# Mutating a minibinder against a Bacteroidia anti-sigma factor antagonist

A methionine, lying among leucines and isoleucines on a largely helical surface, marked the binding site on this target, an anti-sigma factor antagonist from Bacteroidia. The structures and outcomes described here were all computed, so they are predictions of binding rather than measurements.

Target sequence: MLKTERVGDNLWRSTIEGTDRLNVTIAATIKEQLSEQLVNCGYNLVLDFQNIRFIDSTGIGVLISALKAARENNGNFQLANVNKEVFSLLSLMKLDKVFDFSK

Starting binder, 94 residues: SEEEIKEIAKEFIELWKEEGGIDDPEDLGELFDDFMEEKYKEKNITDELDKAILFMLTFFEIAKYAKEKGLDDFLKVLGAYMKDEAGVYYEFFQ

The two are predicted to dock like this:
Amino acid sequence: MLKTERVGDNLWRSTIEGTDRLNVTIAATIKEQLSEQLVNCGYNLVLDFQNIRFIDSTGIGVLISALKAARENNGNFQLANVNKEVFSLLSLMKLDKVFDFSK
Amino acid sequence: SEEEIKEIAKEFIELWKEEGGIDDPEDLGELFDDFMEEKYKEKNITDELDKAILFMLTFFEIAKYAKEKGLDDFLKVLGAYMKDEAGVYYEFFQ
């Protein structure tokens, strides 16, 4: 479940809440919510992973879809608070150089 | 395309067999990295996101193909590779 808040003039942050896993169980819900937030935020969005300890291949697909959407609309999609374990999974798929990471 | 990804996955499995069924996780990782670099050249893929997408799709399809064909030796080394590099098991593919 995404809770989105404005954190700057043209900057919004969506936090994934209610789960510690971005996986096949919730991927469709998160994908739908994230697509809505990208549009509402003008495709400039930070997705906050502070509660996420695991991601599977379906979850990574959701992130890639969001990044593609942002790129196609000249926006900026970032991942915040990605822990060591999730970062290692992204690195395994060669995505560590593809996403922008922040705090 | 989906059929193209399936063919690439089969191609890698055949390469793994030709290399004597590599049982070392780091060697498997290197083999796959080199294989994918050749695929990027063949398809004229230069964008890093496009490379990562093909890499991920192929990685997943290889695991799926190996499960369908009951390639237990390959799945064992793949599981070890994922645990060594990312500390995860087959949960990632569920």
């Amino acid at each position: 479940m995404l809770k989105t808040e404005r954190v700057g003039d043209n900057l919004w942050r969506s936090t994934i809440e209610g789960t510690d896993r971005l996986n096949v169980t919730i991927a469709a819900t998160i994908k739908e919510q994230l697509s809505e937030q990208l549009v509402n935020c003008g495709y400039n969005l930070v997705l906050d992973f502070q509660n996420i300890r695991f991601i599977d291949s379906t979850g990574i697909g959701v992130l890639i879809s969001a990044l593609k959407a942002a790129r196609e609309n000249n926006g900026n999609f970032q991942l915040a608070n990605v822990n060591k374990e999730v970062f290692s999974l992204l690195s395994l798929m060669k995505l560590d150089k593809v996403f922008d990471f922040s705090k | 395309s989906e059929e193209e990804i399936k063919e690439i996955a089969k191609e890698f499995i055949e390469l793994w067999k030709e290399e004597g069924g590599i049982d070392d996780p780091e060697d498997l990782g290197e083999l796959f990295d080199d294989f994918m670099e050749e695929k990027y050249k063949e398809k004229n893929i230069t964008d890093e996101l496009d490379k990562a997408i093909l890499f991920m799709l192929t990685f997943f399809e290889i695991a799926k193909y190996a499960k369908e064909k009951g390639l237990d030796d390959f799945l064992k080394v793949l599981g070890a590779y994922m645990k060594d590099e990312a500390g995860v098991y087959y949960e990632f593919f569920q």

The binder laid its third helix across target Ile60, Ile64 and Met93, its fourth against target Leu92, and its tail beside target Ser57. Each trial mutated the best design so far, called the parent. Target residues are labelled as such, and all others are the binder's.

## Ala52→Gln

With Ala52→Gln, predicted binding dropped. The alanine, in helix 3, had rested on target Leu95, whereas glutamine only grazed that area. Asp47 also lost its salt bridge to target Arg71, and Phe92 a backbone hydrogen bond to target Ser57. The longer side chain probably disturbed a close fit.

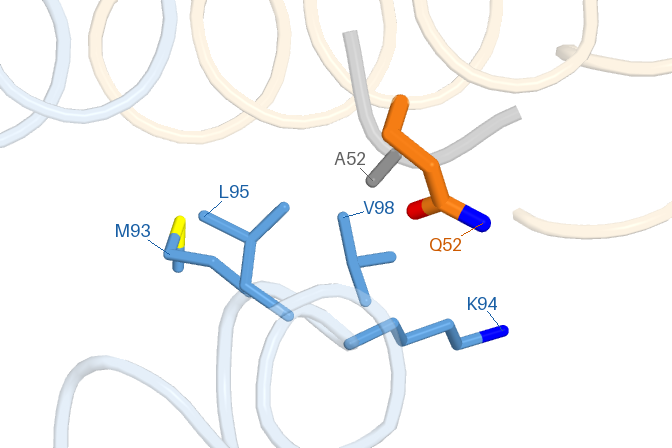
Ala52→Gln beside target Met93, Lys94, Leu95 and Val98, with the old side chain gray, the new one orange and target residues blue. The close-ups each come from a single predicted structure, whose polar contacts are dashed; the description keeps to bonds found in a majority of the models.

## Glu2→Lys/Ala52→Ser/Glu61→Ala

Predicted affinity for Glu2→Lys/Ala52→Ser/Glu61→Ala stayed about the same, and the parent was retained. Serine kept the contact with target Leu95 and hydrogen-bonded to the backbone of target Lys94, suggesting that a small polar group could fit. Positions 2 and 61 lay off the interface.

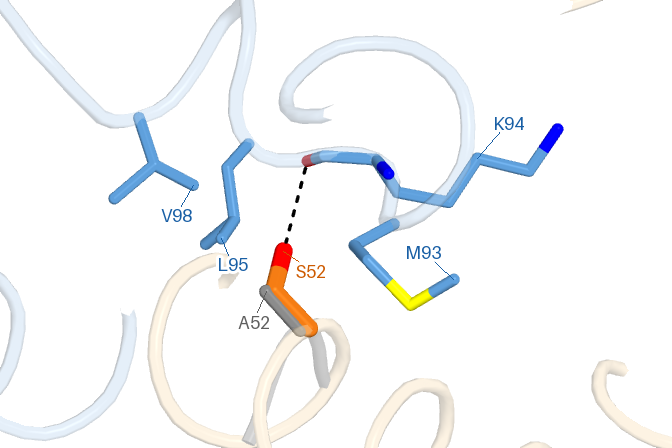
Ala52→Ser beside target Lys94, Leu95 and Val98.

## Phe55→Ile/Ala86→Glu/Phe92→Trp

Per the model, Phe55→Ile/Ala86→Glu/Phe92→Trp probably lowered affinity. Ile55 preserved the contacts with target Met93 and Lys94, but Glu86 left target Ser88. In the tail, Trp92 shifted toward target Phe54, giving up target Ile60 and Met93 and the hydrogen bonds to target Ser57. The larger ring may have pulled the tail out of register.

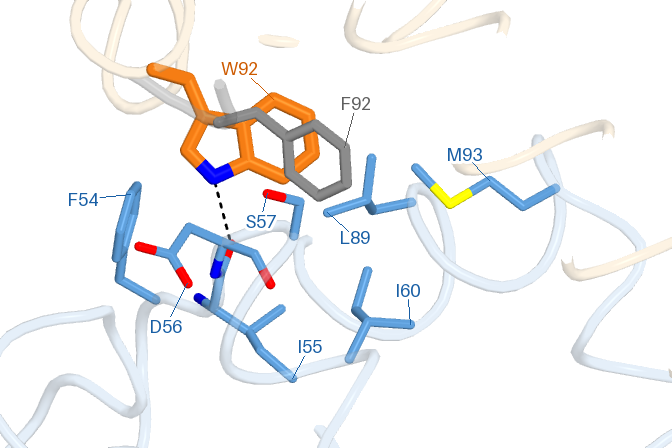
Phe92→Trp beside target Phe54, Ser57, Ile60 and Met93.

## Phe32→Leu/Met56→Phe/Gln94→Asn

For Phe32→Leu/Met56→Phe/Gln94→Asn, modelled binding went up, and this became the parent. Phe56, in helix 3, kept methionine's contacts with target Ile60, Ile64 and Met93 and added target Ser57. A rigid ring plausibly filled this hydrophobic patch better, although Asn94 also newly reached target Val24, so the credit could not be assigned. Position 32 made no steady contact.

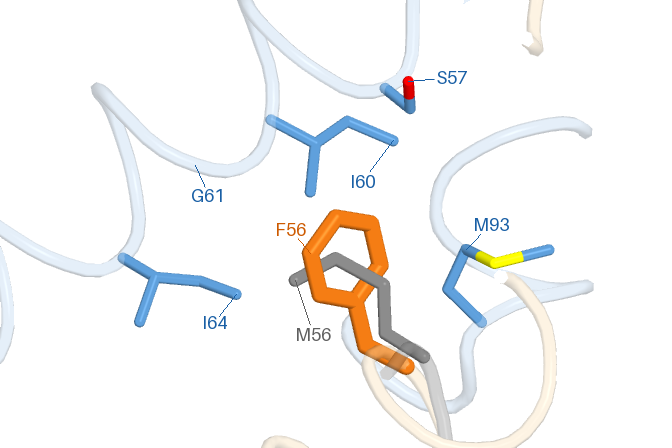
Met56→Phe beside target Ser57, Ile60, Ile64 and Met93.

## Asp47→Asn/Ala52→Lys/Phe56→Leu

Asp47→Asn/Ala52→Lys/Phe56→Leu performed far worse than the parent in the prediction, which found no reliable way to dock it. Asp47 had only brushed target Arg71, so the likelier causes were a long, charged lysine where alanine met target Val98, and the loss of the ring at 56.

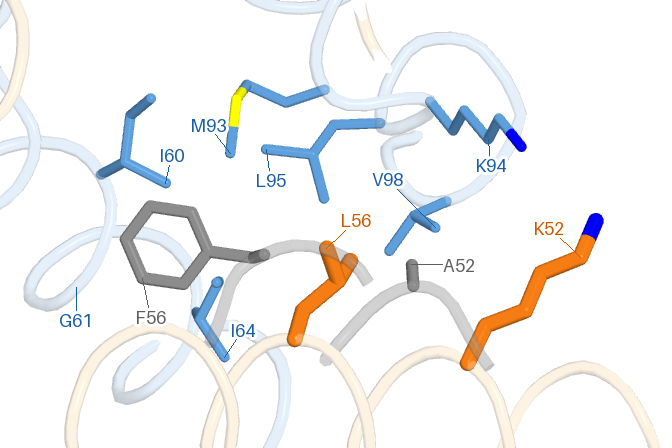
Ala52→Lys and Phe56→Leu beside target Ile60, Ile64, Met93 and Val98.

## Leu49→Gln/Phe55→Asn/Tyr81→Glu

Leu49→Gln/Phe55→Asn/Tyr81→Glu seemed, in the model, to bind far less strongly than the parent. Gln49 hydrogen-bonded to the backbone of target Val98 but left target Leu67 and Arg71. Asn55 lost target Met93, and Glu81 lost target Leu92. New salt bridges to target Arg71 apparently could not repay so much lost nonpolar packing.

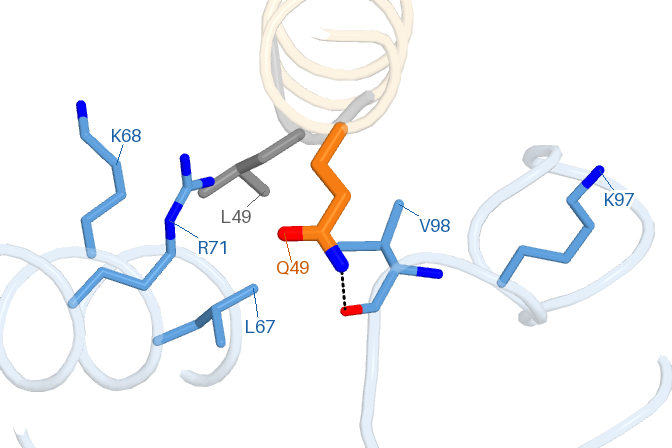
Leu49→Gln beside target Leu67, Arg71 and Val98.

## Glu85→Ala/Glu91→Asp/Asn94→His

Given Glu85→Ala/Glu91→Asp/Asn94→His, computed binding stayed level, and the mutations were not kept. Ala85 gained a contact with target Leu92, while the shorter Asp91 lost the salt bridge to target Arg21, and His94 only skimmed target Val24 and its surroundings. These changes may have cancelled, or each mattered little.

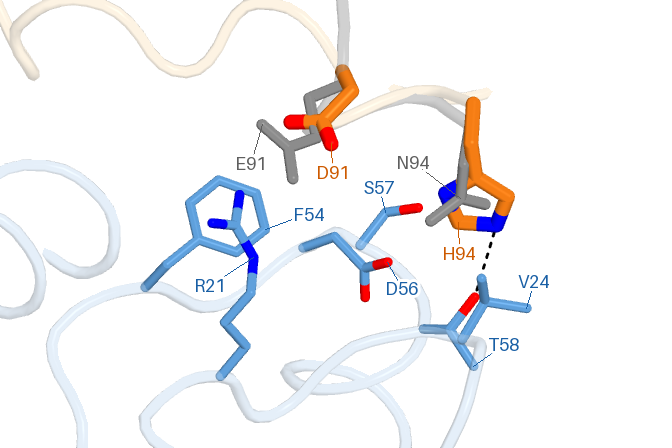
Glu91→Asp and Asn94→His beside target Arg21, Val24, Phe54 and Asp56.

## Phe56→Trp

Predicted affinity for Phe56→Trp went down. Tryptophan still covered target Ile60, Ile64 and Met93, but traded target Ser57 for Gly61, and Ala52 came off target Val98. The indole was probably too bulky to let helix 3 sit as before.

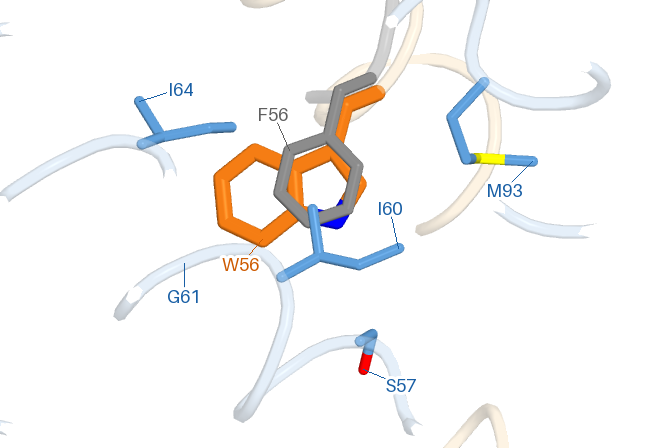
Phe56→Trp beside target Ile60, Gly61, Ile64 and Met93.

## Phe60→Val

According to the model, Phe60→Val probably boosted affinity, and it was carried forward. In helix 3, both the parent's phenylalanine and the valine made only glancing contact with target Ser57, so the contacts did not explain the gain.

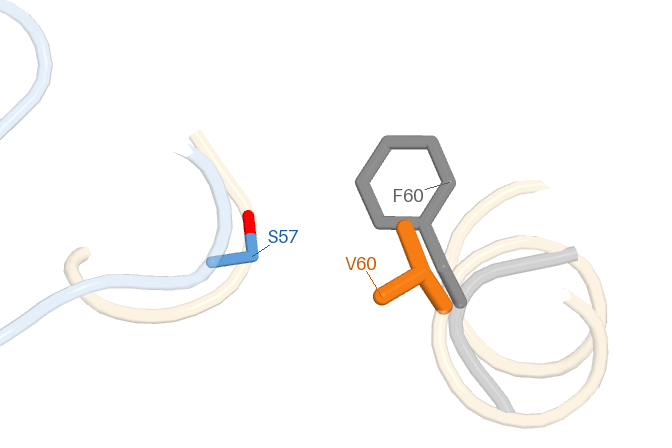
Phe60→Val beside target Ser57.

## Phe55→Tyr/Phe92→Val/Phe93→Leu

With Phe55→Tyr/Phe92→Val/Phe93→Leu, expected binding went up, giving a new parent. Tyr55 stayed on target Met93 and Lys94. Val92 covered less surface than phenylalanine but kept its backbone hydrogen bonds to target Ser57, while Leu93, replacing a ring that hardly engaged the target, reached target Met93.

Phe56 gained target Leu95, and Phe59 and Glu85 gained target Leu92. Asn94 left target Val24 and now hydrogen-bonded to target Asp56, Ser57 and Thr58, although Glu91 lost its salt bridge. A slimmer tail may have let the whole binder settle closer.

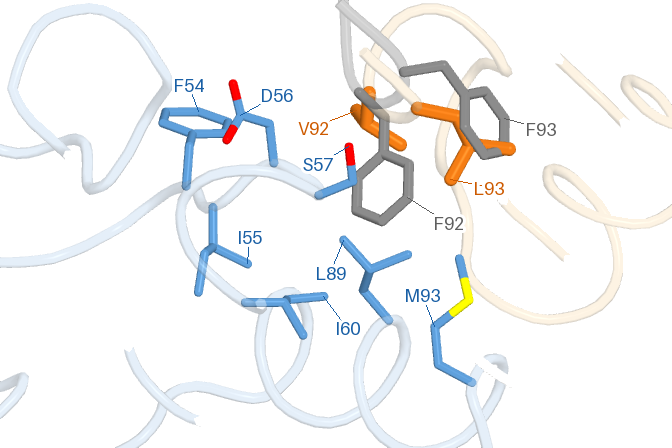
Phe92→Val and Phe93→Leu beside target Asp56, Ser57, Leu89 and Met93.

## Leu49→Phe/Met82→Leu/Leu93→Pro

The Leu49→Phe/Met82→Leu/Leu93→Pro variant was predicted to perform far worse than the parent. Phe49 kept leucine's partners and added target Lys68, and Leu82 stayed on target Leu92, but Pro93 lost target Met93. Ala52, Ile53 and Ala86 also shed contacts. Proline may have distorted the tail, or the ring may have wedged helix 3 outward.

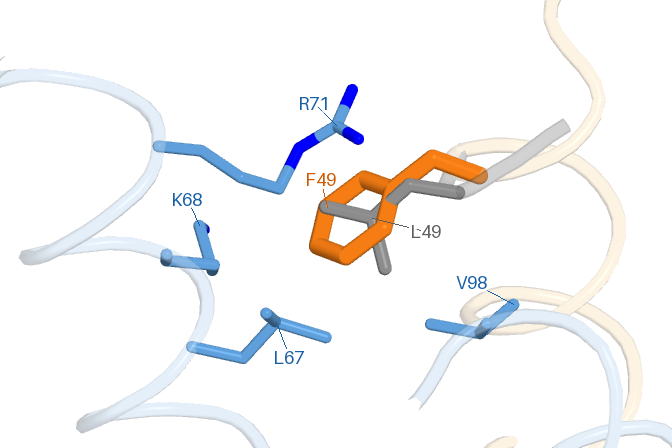
Leu49→Phe beside target Leu67, Lys68, Arg71 and Val98.

## Asp33→Leu/Glu48→Arg/Ala52→Leu

Asp33→Leu/Glu48→Arg/Ala52→Leu appeared in the model to bind far less strongly, with no dependable placement on the target. Leucine could not replace the salt bridge from Asp33, in helix 2, to target Lys94. Position 48, which had grazed target Val98, reversed its charge, and Leu52 probably crowded the space alanine had occupied.

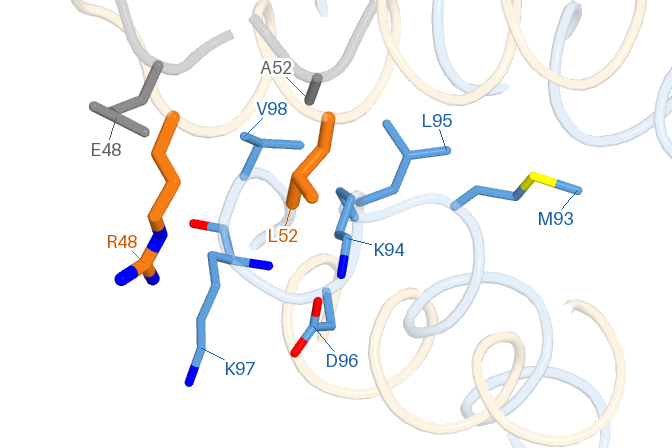
Glu48→Arg and Ala52→Leu, laid onto the earlier design's pose, beside target Lys94, Leu95, Lys97 and Val98.

## Asp33→Glu/Tyr81→Pro/Asn94→Glu

With Asp33→Glu/Tyr81→Pro/Asn94→Glu, predicted binding fell steeply. Glu33 preserved the salt bridge to target Lys94, but Glu94 lost asparagine's hydrogen bonds to target Asp56, Ser57 and Thr58, perhaps repelled by the aspartate. Pro81 still touched target Leu92, yet may have disrupted helix 4, where Glu85 and Ala86 lost contacts.

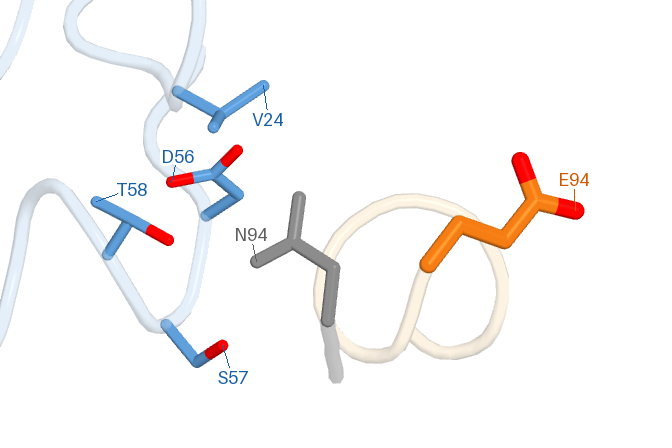
Asn94→Glu beside target Asp56, Ser57 and Thr58.

## Phe59→Met/Tyr81→Ser/Val88→Leu

Computed affinity for Phe59→Met/Tyr81→Ser/Val88→Leu went down sharply. Leu88 reached target Leu89 more fully than valine had, but positions 59 and 81 both lost target Leu92, as did Glu85 and Ala86. Uncovering that leucine was the likeliest cost.

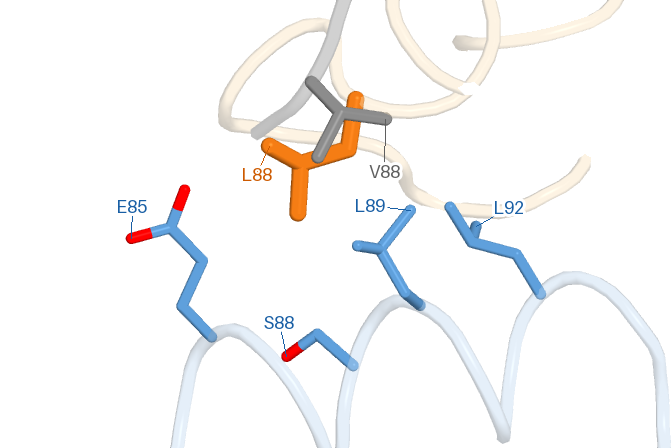
Val88→Leu beside target Ser88, Leu89 and Leu92.

## Glu48→Ala/Ile53→Glu/Ala86→Ile

Per the model, Glu48→Ala/Ile53→Glu/Ala86→Ile probably weakened binding. Position 48 remained marginal, and Glu53 kept isoleucine's contacts with target Ile64 and Lys68 while forming a salt bridge to the lysine. Ile86, however, lost target Ser88 and Leu92, and Phe59 and Glu85 also left that leucine. The branched side chain may have displaced helix 4.

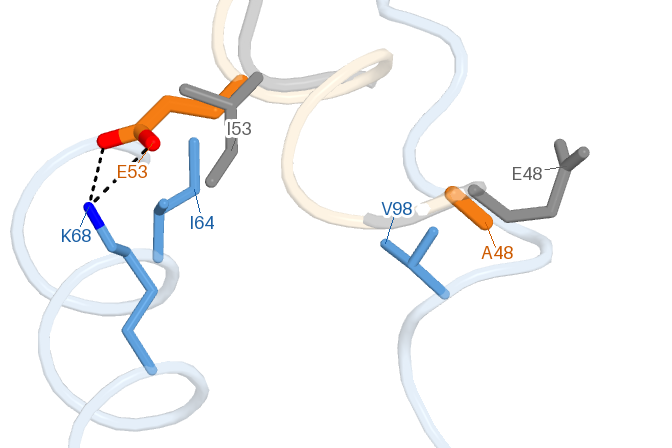
Glu48→Ala and Ile53→Glu beside target Ile64, Lys68 and Val98.

## Glu48→Ala/Phe56→Lys/Asn94→Glu

For Glu48→Ala/Phe56→Lys/Asn94→Glu, modelled binding dropped a long way, and no credible complex emerged. Position 48 had been peripheral, but Lys56 would have buried a charge against target Ile60, Ile64 and Met93. Glu94 again put an acid where asparagine had bonded to target Asp56.

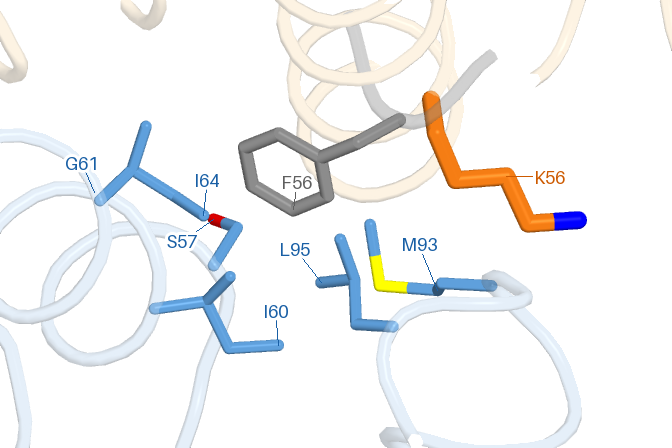
Phe56→Lys beside target Ile60, Ile64, Met93 and Leu95.

## Tyr55→Glu/Phe56→Tyr/Phe59→Met

Against the target, Tyr55→Glu/Phe56→Tyr/Phe59→Met was predicted to do far worse than the parent. Glu55 formed a salt bridge to target Lys94 but left target Met93. Tyr56 hydrogen-bonded to the backbone of target Ser57 but lost target Leu95, and Met59 lost target Leu92. Val92 also lost a backbone bond to target Ser57. The new polar contacts seemed a poor exchange for the packing.

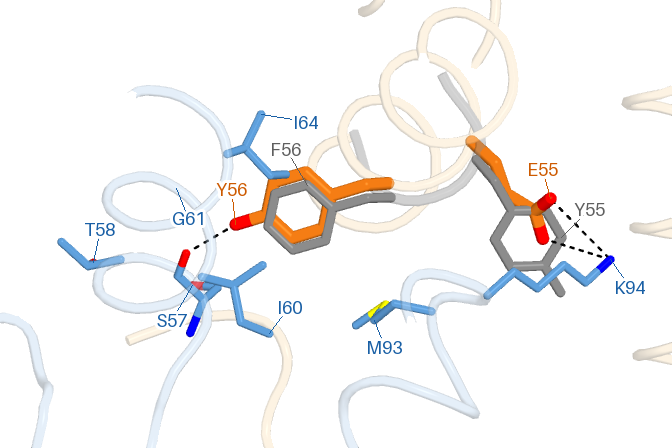
Tyr55→Glu and Phe56→Tyr beside target Ser57, Ile60, Met93 and Lys94.

## Leu49→Ile/Tyr55→Arg/Val92→Tyr

In the model, Leu49→Ile/Tyr55→Arg/Val92→Tyr seemed to bind far less strongly than the parent. Ile49 lost target Leu67. Arg55 left target Met93 and brought a positive charge close to target Lys94, whose salt bridge with Asp33 disappeared. Tyr92 reached target Phe54 and Glu85 but kept only part of the bonding to target Ser57. Repulsion at the lysine plausibly contributed.

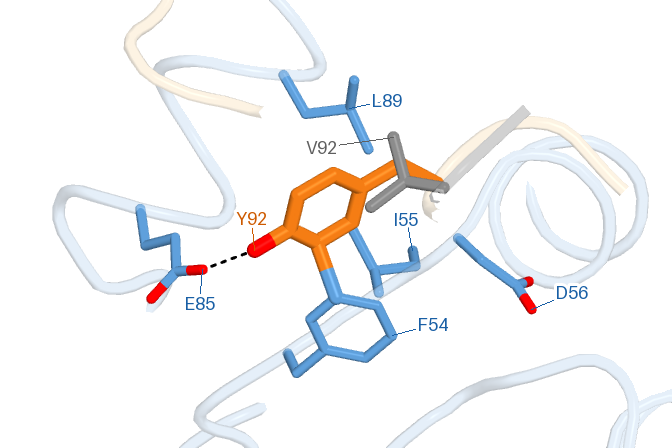
Val92→Tyr beside target Phe54, Asp56, Glu85 and Leu89.

## Phe56→Gln/Glu85→Tyr/Ala86→Thr

Given Phe56→Gln/Glu85→Tyr/Ala86→Thr, predicted binding dropped heavily. Gln56 still lay on target Ile60, Ile64 and Met93 but lost target Ser57 and Leu95, and its amide was probably ill suited to that nonpolar patch. Tyr85 stayed on target Leu92, while Thr86 exchanged it for target Leu89.

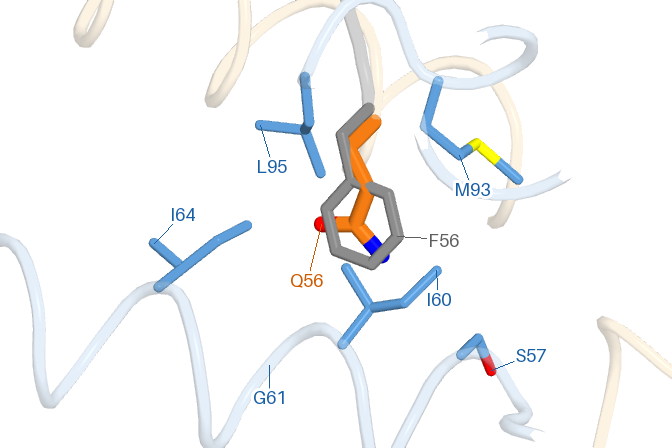
Phe56→Gln beside target Ser57, Ile60, Ile64, Met93 and Leu95.

## The final design and what the target wants

The best design carried Phe32→Leu/Phe55→Tyr/Met56→Phe/Phe60→Val/Phe92→Val/Phe93→Leu/Gln94→Asn. It was predicted to bind far better than the starting binder, with a confidently modelled interface.

Final sequence: SEEEIKEIAKEFIELWKEEGGIDDPEDLGELLDDFMEEKYKEKNITDELDKAILYFLTFVEIAKYAKEKGLDDFLKVLGAYMKDEAGVYYEVLN

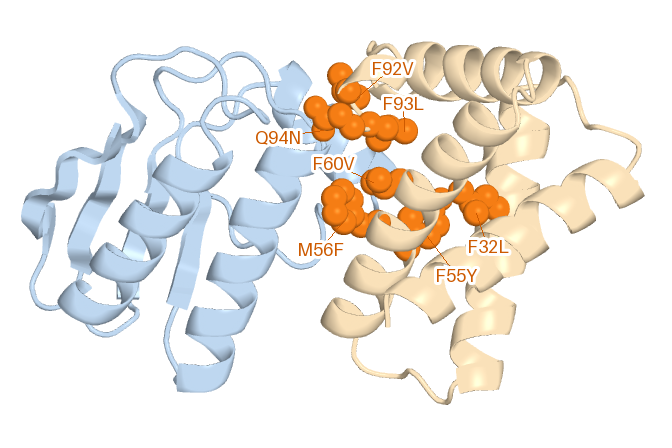
The whole final complex, with the target pale blue, the binder pale orange and side chains that differ from the start as orange spheres.

Since most mutations came in groups, most preferences for single positions were inferences. The predictions favored a hydrophobic centre around target Met93: phenylalanine at binder position 56, also covering target Ile60, Ile64 and Leu95, flanked by aromatic residues at 55 and 59. Target Leu92 was best enclosed by Phe59, Tyr81, Met82 and a small Ala86. Toward target Leu67 and Val98, they favored leucine at 49 and alanine or serine at 52, and beside target Lys94, an acid at 33.

Valine was preferred to phenylalanine at 60. In the tail, the favored arrangement was Val92 with its backbone bonded to target Ser57, Leu93 on target Met93, and a neutral, hydrogen-bonding Asn94.

The predictions argued against larger residues at 52 and 86, tryptophan or polar groups at 56, a positive charge near target Lys94, an acid near target Asp56, and proline at 81 or 93. New salt bridges and hydrogen bonds did not rescue variants that gave up the central nonpolar packing.